# Mutational analysis of a minibinder against an SsgA family regulator

The target was a bacterial SsgA family sporulation and cell division regulator: MPFPHPDGDYAITTMYSVPDDAWYLELDLVAEQRNLLTAIVPDEDPAREPTVCFNPHARHLDVPYEVMRWFMDQVEEEVRTSRGWMRLRPELVEVIYRLRQEYLGVIDDDSFFHVLAEVRGAVPEADLPAVLEAAVGRRPDGTTVQGDRT

The starting design was a 90-residue minibinder: MPEFLEFDLPVYPRDESGHHADRDNEFTVTVRIPRSAKRRRGMSLSELIEELKALLREVLAERGVDFDDVLILLSRRALKEILEAVRRFP

Predicted complex (target, then binder):
């Protein structure tokens, strides 16, 4: 689903590329339905670095600095959520990986109680916020850490 | 009760950069996921992705298309829906 810039002229479309095992974040110019560039964020593979690929068919355009910064902030957020947890302590990484495979990083409210109880049984209380955020995108009180990215 | 789950997936040739979809030449393929005991409730996302790759290579080869020359782009919602459907399909 497109994620619009507040001015509405630009949007980010996030898709998983099956052949590349990576998240593609496409910056689009909405009025022209044109993809300007794509950030490629490898999924759960620390050996591959994220890259940005400029669309060779995009006309030369001046992209406002603020729009580019907004786009790169979203890319950094994807890098953090998809990859940053892999640098945590091994016992936390194991719990996070298992939950991500079960829930795909998104959980409904009905399942949250079960996940919360499971995590409390597996990790110290001090680590609970980091594990829940990385695994299912939630705070310990059940609220969503980031906006809906469906 | 069907013997397969079917999913229609859009396929795009890669442009010259390799990372942008040639949307003027989009086509659709159908992948068919058969019933399998090993796909019960415990199937992981990684296992689903590997199964999809194998099925896509086969279907694309039947059309004379190399899997490495295309982009197949799925939203988070689409991935979740496919995984949940496969998990329920004992």
């Amino acid at each position: 689903m497109p994620f619009p810039h507040p001015d509405g002229d630009y949007a980010i479309t996030t898709m998983y590329s099956v052949p590349d095992d990576a998240w593609y974040l496409e910056l689009d110019l909405v009025a022209e339905q044109r993809n300007l560039l794509t950030a490629i964020v490898p999924d759960e593979d620390p050996a591959r670095e994220p890259t940005v690929c400029f669309n060779p068919h995009a006309r030369h355009l001046d992209v406002p600095y603020e729009v580019m910064r907004w786009f790169m902030d979203q890319v950094e957020e994807e890098v953090r959520t998809s990859r940053g947890w892999m640098r945590l302590r091994p016992e936390l990484v194991e719990v996070i990986y298992r939950l991500r495979q079960e829930y795909l990083g998104v959980i409904d409210d009905d399942s949250f109680f079960h996940v919360l109880a499971e995590v409390r049984g597996a990790v110290p209380e001090a680590d609970l916020p980091a594990v829940l955020e990385a695994a299912v995108g939630r705070r310990p009180d059940g609220t969503t850490v980031q906006g809906d990215r469906t | 009760m069907p013997e397969f789950l079917e999913f229609d997936l859009p396929v795009y040739p890669r442009d010259e950069s390799g990372h942008h979809a040639d949307r003027d030449n989009e086509f659709t393929v159908t992948v068919r996921i058969p019933r399998s005991a090993k796909r019960r409730r415990g199937m992981s996302l990684s296992e689903l992705i590997e199964e999809l790759k194998a099925l896509l290579r086969e279907v694309l080869a039947e059309r004379g298309v190399d899997f490495d020359d295309v982009l197949i782009l799925l939203s988070r919602r689409a991935l979740k829906e496919i995984l949940e459907a496969v998990r329920r399909f004992p």

In the starting model, binder strand 3 (around L71–L74) paired with the target backbone at Y16 and V18. A binder loop spanning R14–R23 reached target D20, Y24, E26, N35, T38 and C53–H57. Binder helices 2 and 3 covered target Y16 and extended to target Q101–L104.

Nothing was measured in a laboratory: the structures were predicted, and each effect was judged from the computed interface. Each mutant was built on and compared with the current lead, initially the starting design. All mutations were in the binder.

## 1. I72V

Shortening I72 to valine in strand 3 left the modelled interface about as good as before. Like isoleucine, valine made a backbone hydrogen bond with target V18 and rested against target V18 and P19, which probably explains the tolerance. The starting design remained the current lead.

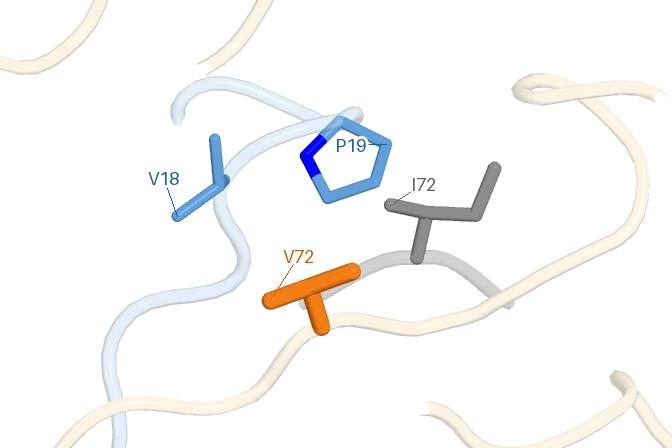
I72V beside target V18 and P19, with the old side chain in gray, the new in orange and target residues in blue. Dashes in these pictures mark polar contacts in a single prediction; the description keeps to bonds found in a majority of the models.

## 2. D15E and K80R

Together, D15E and K80R were predicted to be tolerated, but offered no gain and were not kept. Binder loop position 15 only grazed the target with either side chain. In helix 3, K80 had lain against target L104, whereas arginine found no steady partner, suggesting that this contact was dispensable.

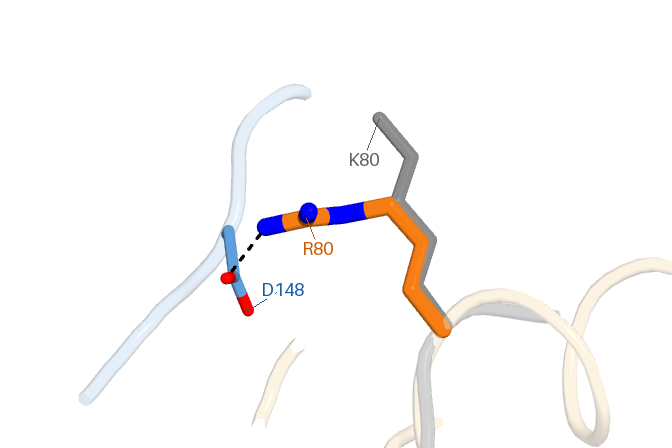
K80R and target D148, with the old binder superimposed on the new pose.

## 3. I49V and L73F

The pair I49V and L73F made no appreciable difference to the prediction, and the current lead stood. Valine in helix 2 still met target Y16, while phenylalanine in strand 3 covered target M15, S17 and Y24 as leucine had. Both sites apparently accepted some change in hydrophobic size.

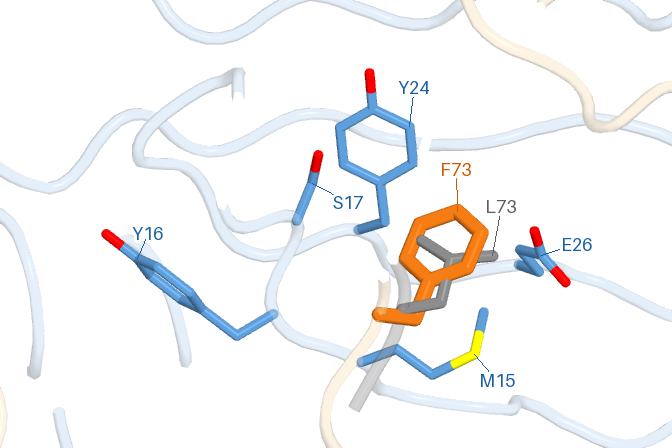
L73F among target M15, Y16, S17, Y24 and E26, with the old binder overlaid on the new pose.

## 4. L71F and L73M

With L71F and L73M in strand 3, the modelled interface deteriorated sharply, and the mutant was discarded. Both positions kept their target partners: Y24 for 71, and M15, S17 and Y24 for 73. However, binder H19 lost its hydrogen bond to target Y24, and binder E16 and S17 left target P56. The new side chains may have disturbed this neighbouring loop, although neither could be blamed individually.

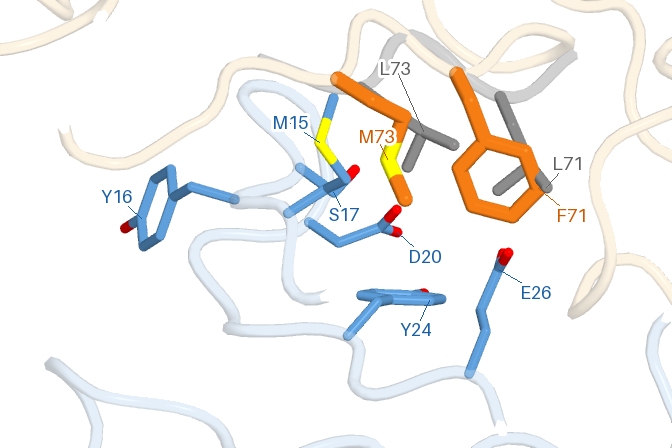
L71F and L73M with target M15, Y16, S17, D20, Y24 and E26.

## 5. R87E

The charge reversal R87E in helix 3 was predicted to be neutral and was not retained. Arginine had formed a salt bridge with target E102 and hydrogen bonds to the target backbone at Q101 and E102. Glutamate gave these up and sat near the similarly charged target D108. The contacts did not explain why this cost so little.

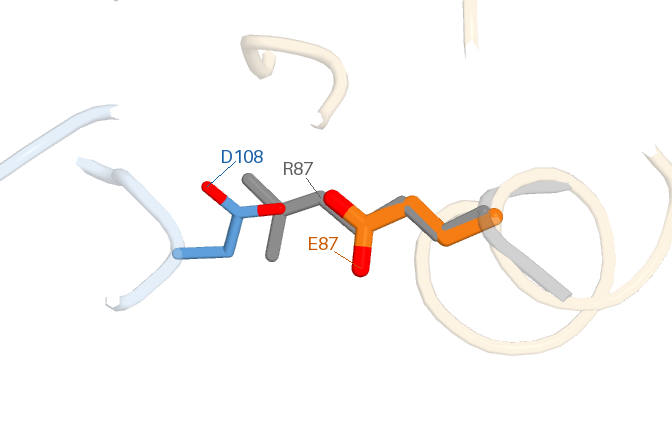
R87E near target D108, with the old binder placed on the new pose.

## 6. S46D and K53W

Combining S46D and K53W in helix 2 improved the modelled interface, and this mutant became the current lead. Serine had hydrogen-bonded to target Q101; aspartate reached target Y97 as well. Tryptophan gave up lysine's salt bridge with target D21 but lay across target Y16 in addition to V18. A good hydrogen-bond acceptor facing tyrosine, or a broad ring covering nonpolar surface, could each have helped, but their effects were not separated.

The strand pairing also shifted in this model, with binder I72 now bonded to target Y16 and binder L74 to target T14.

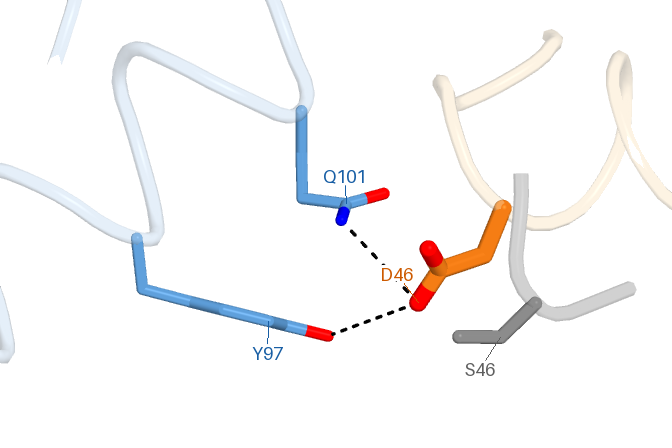
S46D with target Y97 and Q101.

## 7. L74A and R76D

Introducing L74A with R76D was predicted to be damaging, so neither was carried forward. Alanine preserved strand 3's backbone bond to target T14 but no longer reached target Y16. In helix 3, aspartate stayed against target W23 while losing arginine's salt bridges with target D43 and E78. Either reduced packing or an acid facing an acidic patch could account for the result.

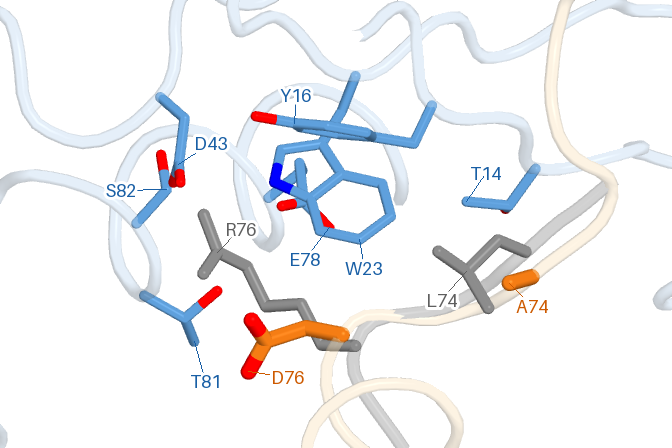
L74A and R76D with target T14, Y16, W23, D43, E78, T81 and S82.

## 8. H20R

The modelled interface deteriorated with the loop mutation H20R, which was dropped. Histidine had hydrogen-bonded to target N35 and T38 and nestled against target C53 and N55. Arginine turned instead towards target M15, forming salt bridges with target E26 and D28, while binder R23 lost its own bridge to E26. The new charge pairs apparently did not compensate for the vacated site.

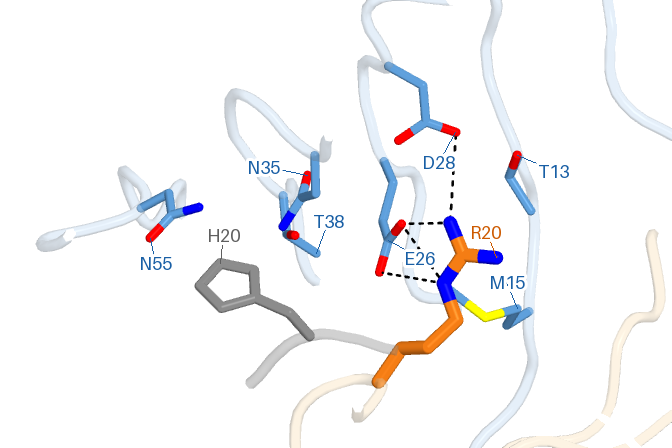
H20R amid target M15, E26, D28, N35, T38 and N55.

## 9. K80E

Reversing a helix 3 charge through K80E was predicted to be damaging, and lysine was kept. It had packed against target V106, whereas glutamate only brushed target L104, V106 and R149. Because arginine had earlier lost steady contact here without an evident penalty, negative charge may have mattered more than the lost packing.

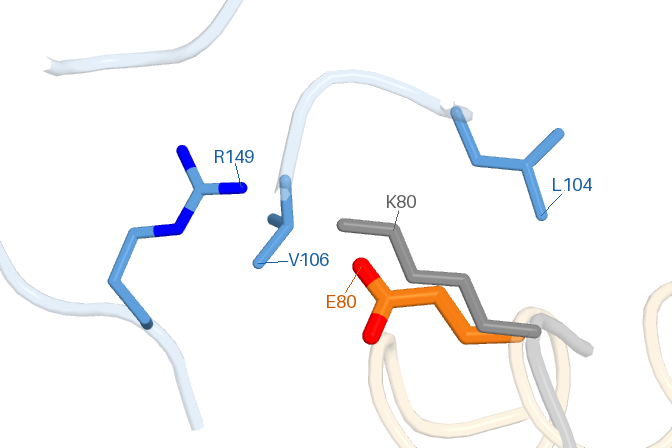
K80E with target L104, V106 and R149, the old binder superimposed on the new pose.

## 10. H20F

H20F gave a poorer modelled interface and was set aside. Phenylalanine spread over target N35, L37, T38 and C53–N55, but could not reproduce histidine's hydrogen bonds to N35 and T38. Taken with H20R, this suggested that the site favored a compact polar ring over greater bulk or charge.

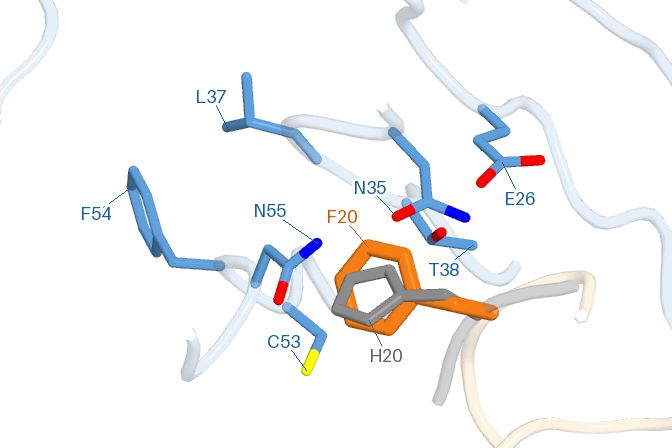
H20F among target E26, N35, L37, T38, C53, F54 and N55.

## 11. I72N

I72N was predicted to be severely damaging and went no further. Isoleucine had made a backbone bond with target Y16, but the mutant could not be placed reliably on the target, so its contacts could not be read. Asparagine is polar and less suited to β-strands than isoleucine or valine, and may have destabilized the pairing strand.

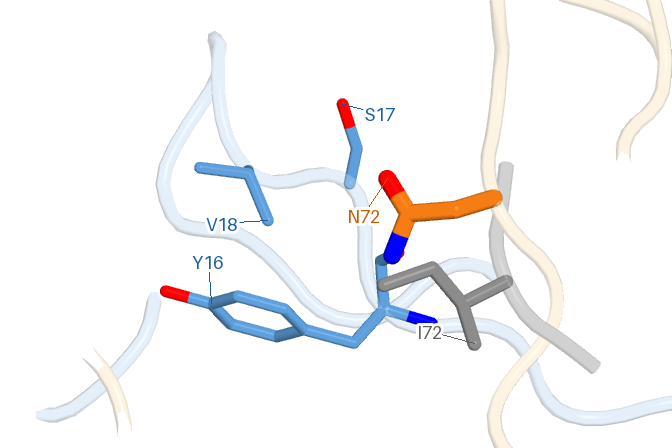
I72N with target Y16, S17 and V18.

## 12. R14L

After R14L, the modelled interface deteriorated, leaving the current lead in place. This loop arginine had formed a salt bridge with target D20 and hydrogen bonds with target S17 and Y24. Leucine merely skimmed the tyrosine, and the loss of those polar interactions was the likely cause.

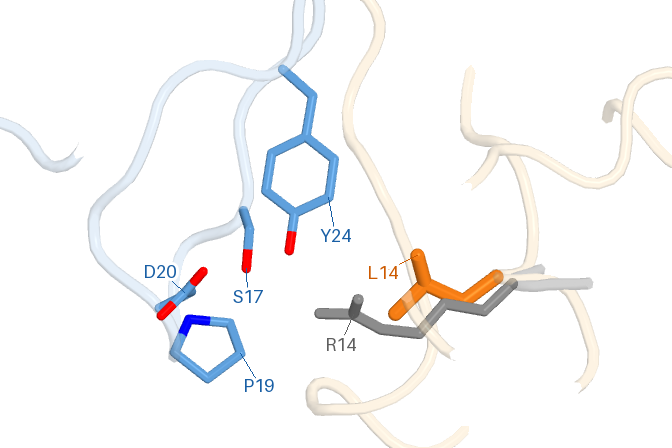
R14L beside target S17, P19, D20 and Y24.

## 13. L74M

L74M was predicted to be tolerated, though without a benefit that would carry it forward. Methionine maintained leucine's packing against target Y16, while its backbone bond moved from target T14 to Y16. A long, flexible hydrophobic side chain thus seemed an adequate substitute in strand 3.

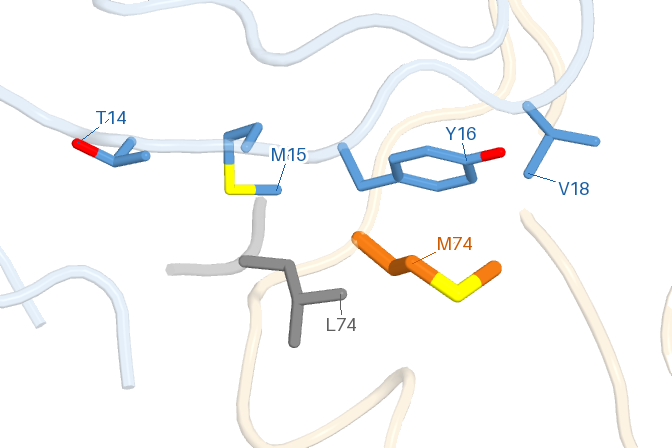
L74M with target T14, M15, Y16 and V18.

## 14. A21S and E84Q

With A21S and E84Q, the modelled interface neither improved nor deteriorated, and the current lead was unchanged. In the loop, serine kept alanine's contacts with target M15 and E26 and added a side-chain hydrogen bond to E26. In helix 3, glutamine touched target V106, where glutamate had lacked a steady partner. Such additions may yield little when polar groups must shed water to make them.

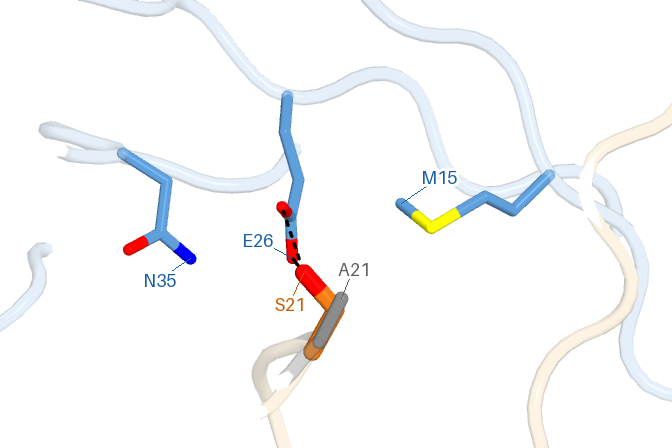
A21S near target M15, E26 and N35.

## 15. R23K and L74A

The combination of R23K and L74A was predicted to be damaging and was not adopted. Lysine in the loop reproduced arginine's hydrogen bond to target T13 and salt bridges with target E26 and D28. Alanine again lost the packing against target Y16, making L74A the likelier cause, although it was never tested alone.

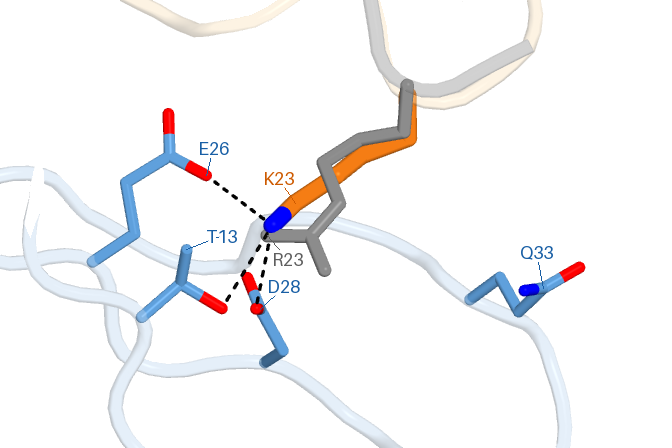
R23K with target T13, E26, D28 and Q33.

## 16. L48K

L48K in helix 2 had essentially no predicted effect and was not kept. Neither leucine nor lysine made steady contact with the target, which probably explains why a charge was accommodated. Neighbouring binder residues rearranged around target Q101, Y103 and L104 without net benefit.

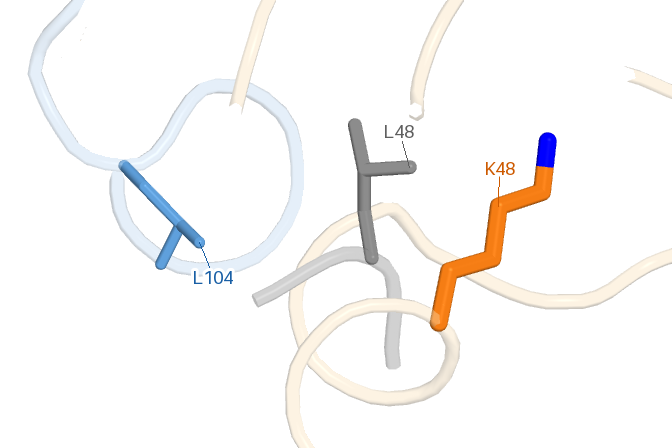
L48K and target L104.

## 17. I72V

Repeated in the presence of D46 and W53, I72V was predicted to be advantageous, and the mutant became the current lead. Isoleucine had paired with the backbone of target Y16; valine paired with target V18 and packed against it, as in the original strand alignment. Binder L79 also gained contact with target W23. The mutation had been neutral in the starting design, so its benefit apparently depended on the altered helix 2.

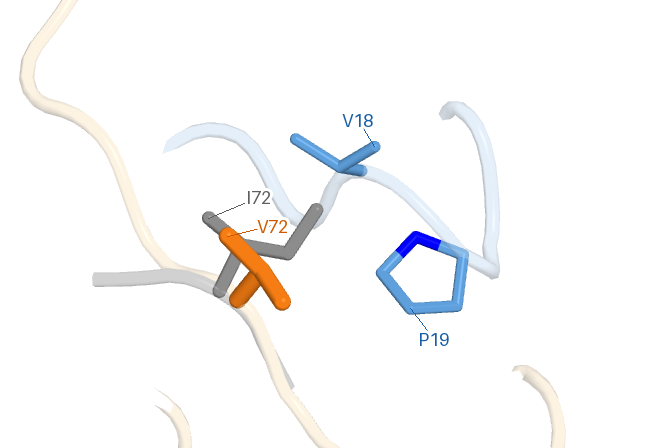
I72V with target V18 and P19, the old binder overlaid on the new pose.

## 18. L45T and L74V

L45T together with L74V caused the modelled interface to deteriorate, and both were rejected. Threonine in helix 2 retained leucine's contacts with target Q101 and L104 and added a hydrogen bond to the Q101 backbone. Valine kept the strand bond to target Y16 but lost leucine's packing against target V18. This fitted a need for side-chain length at binder position 74, though L45T may also have contributed.

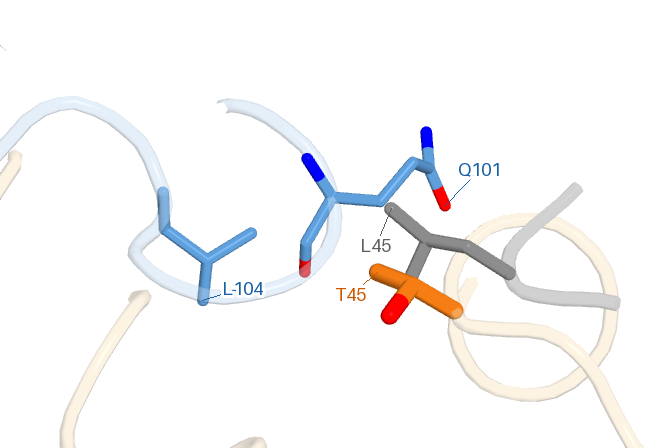
L45T beside target Q101 and L104.

## The final design

The best design carried S46D, K53W and I72V: MPEFLEFDLPVYPRDESGHHADRDNEFTVTVRIPRSAKRRRGMSLDELIEELWALLREVLAERGVDFDDVLVLLSRRALKEILEAVRRFP

Its interface was predicted with confidence and was greatly improved over that of the starting model.

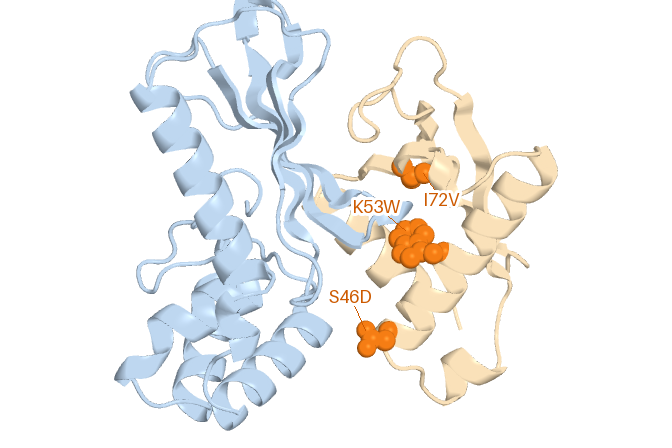
The final complex, with the target in pale blue, the binder in pale orange and the side chains changed from the start as orange spheres.

## What this target wants from a binder

The predictions favored a hydrophobic binder strand paired with target Y16 and V18. Binder position 72 suited a β-branched nonpolar residue, with valine best once D46 and W53 were present. Position 74 accepted leucine or methionine, long enough to reach the target's side chains. In helix 2, the favored combination was aspartate at 46, hydrogen-bonded to target Y97, and tryptophan at 53, against target V18.

In the binder loop, the models preferred specific polar partners: arginine at 14 for target D20, and histidine at 20 for target N35 and T38. In helix 3, they favored a basic residue at 80 and, less certainly, arginine at 76 facing target E78. Binder positions 48 and 87 tolerated changes of charge.

The predictions argued against asparagine at binder position 72 most clearly, and also against leucine at 14, arginine or phenylalanine at 20, and glutamate at 80. The pair L71F and L73M was strongly disfavored, and every mutant with a shortened side chain at 74 fared worse, although each carried a second mutation.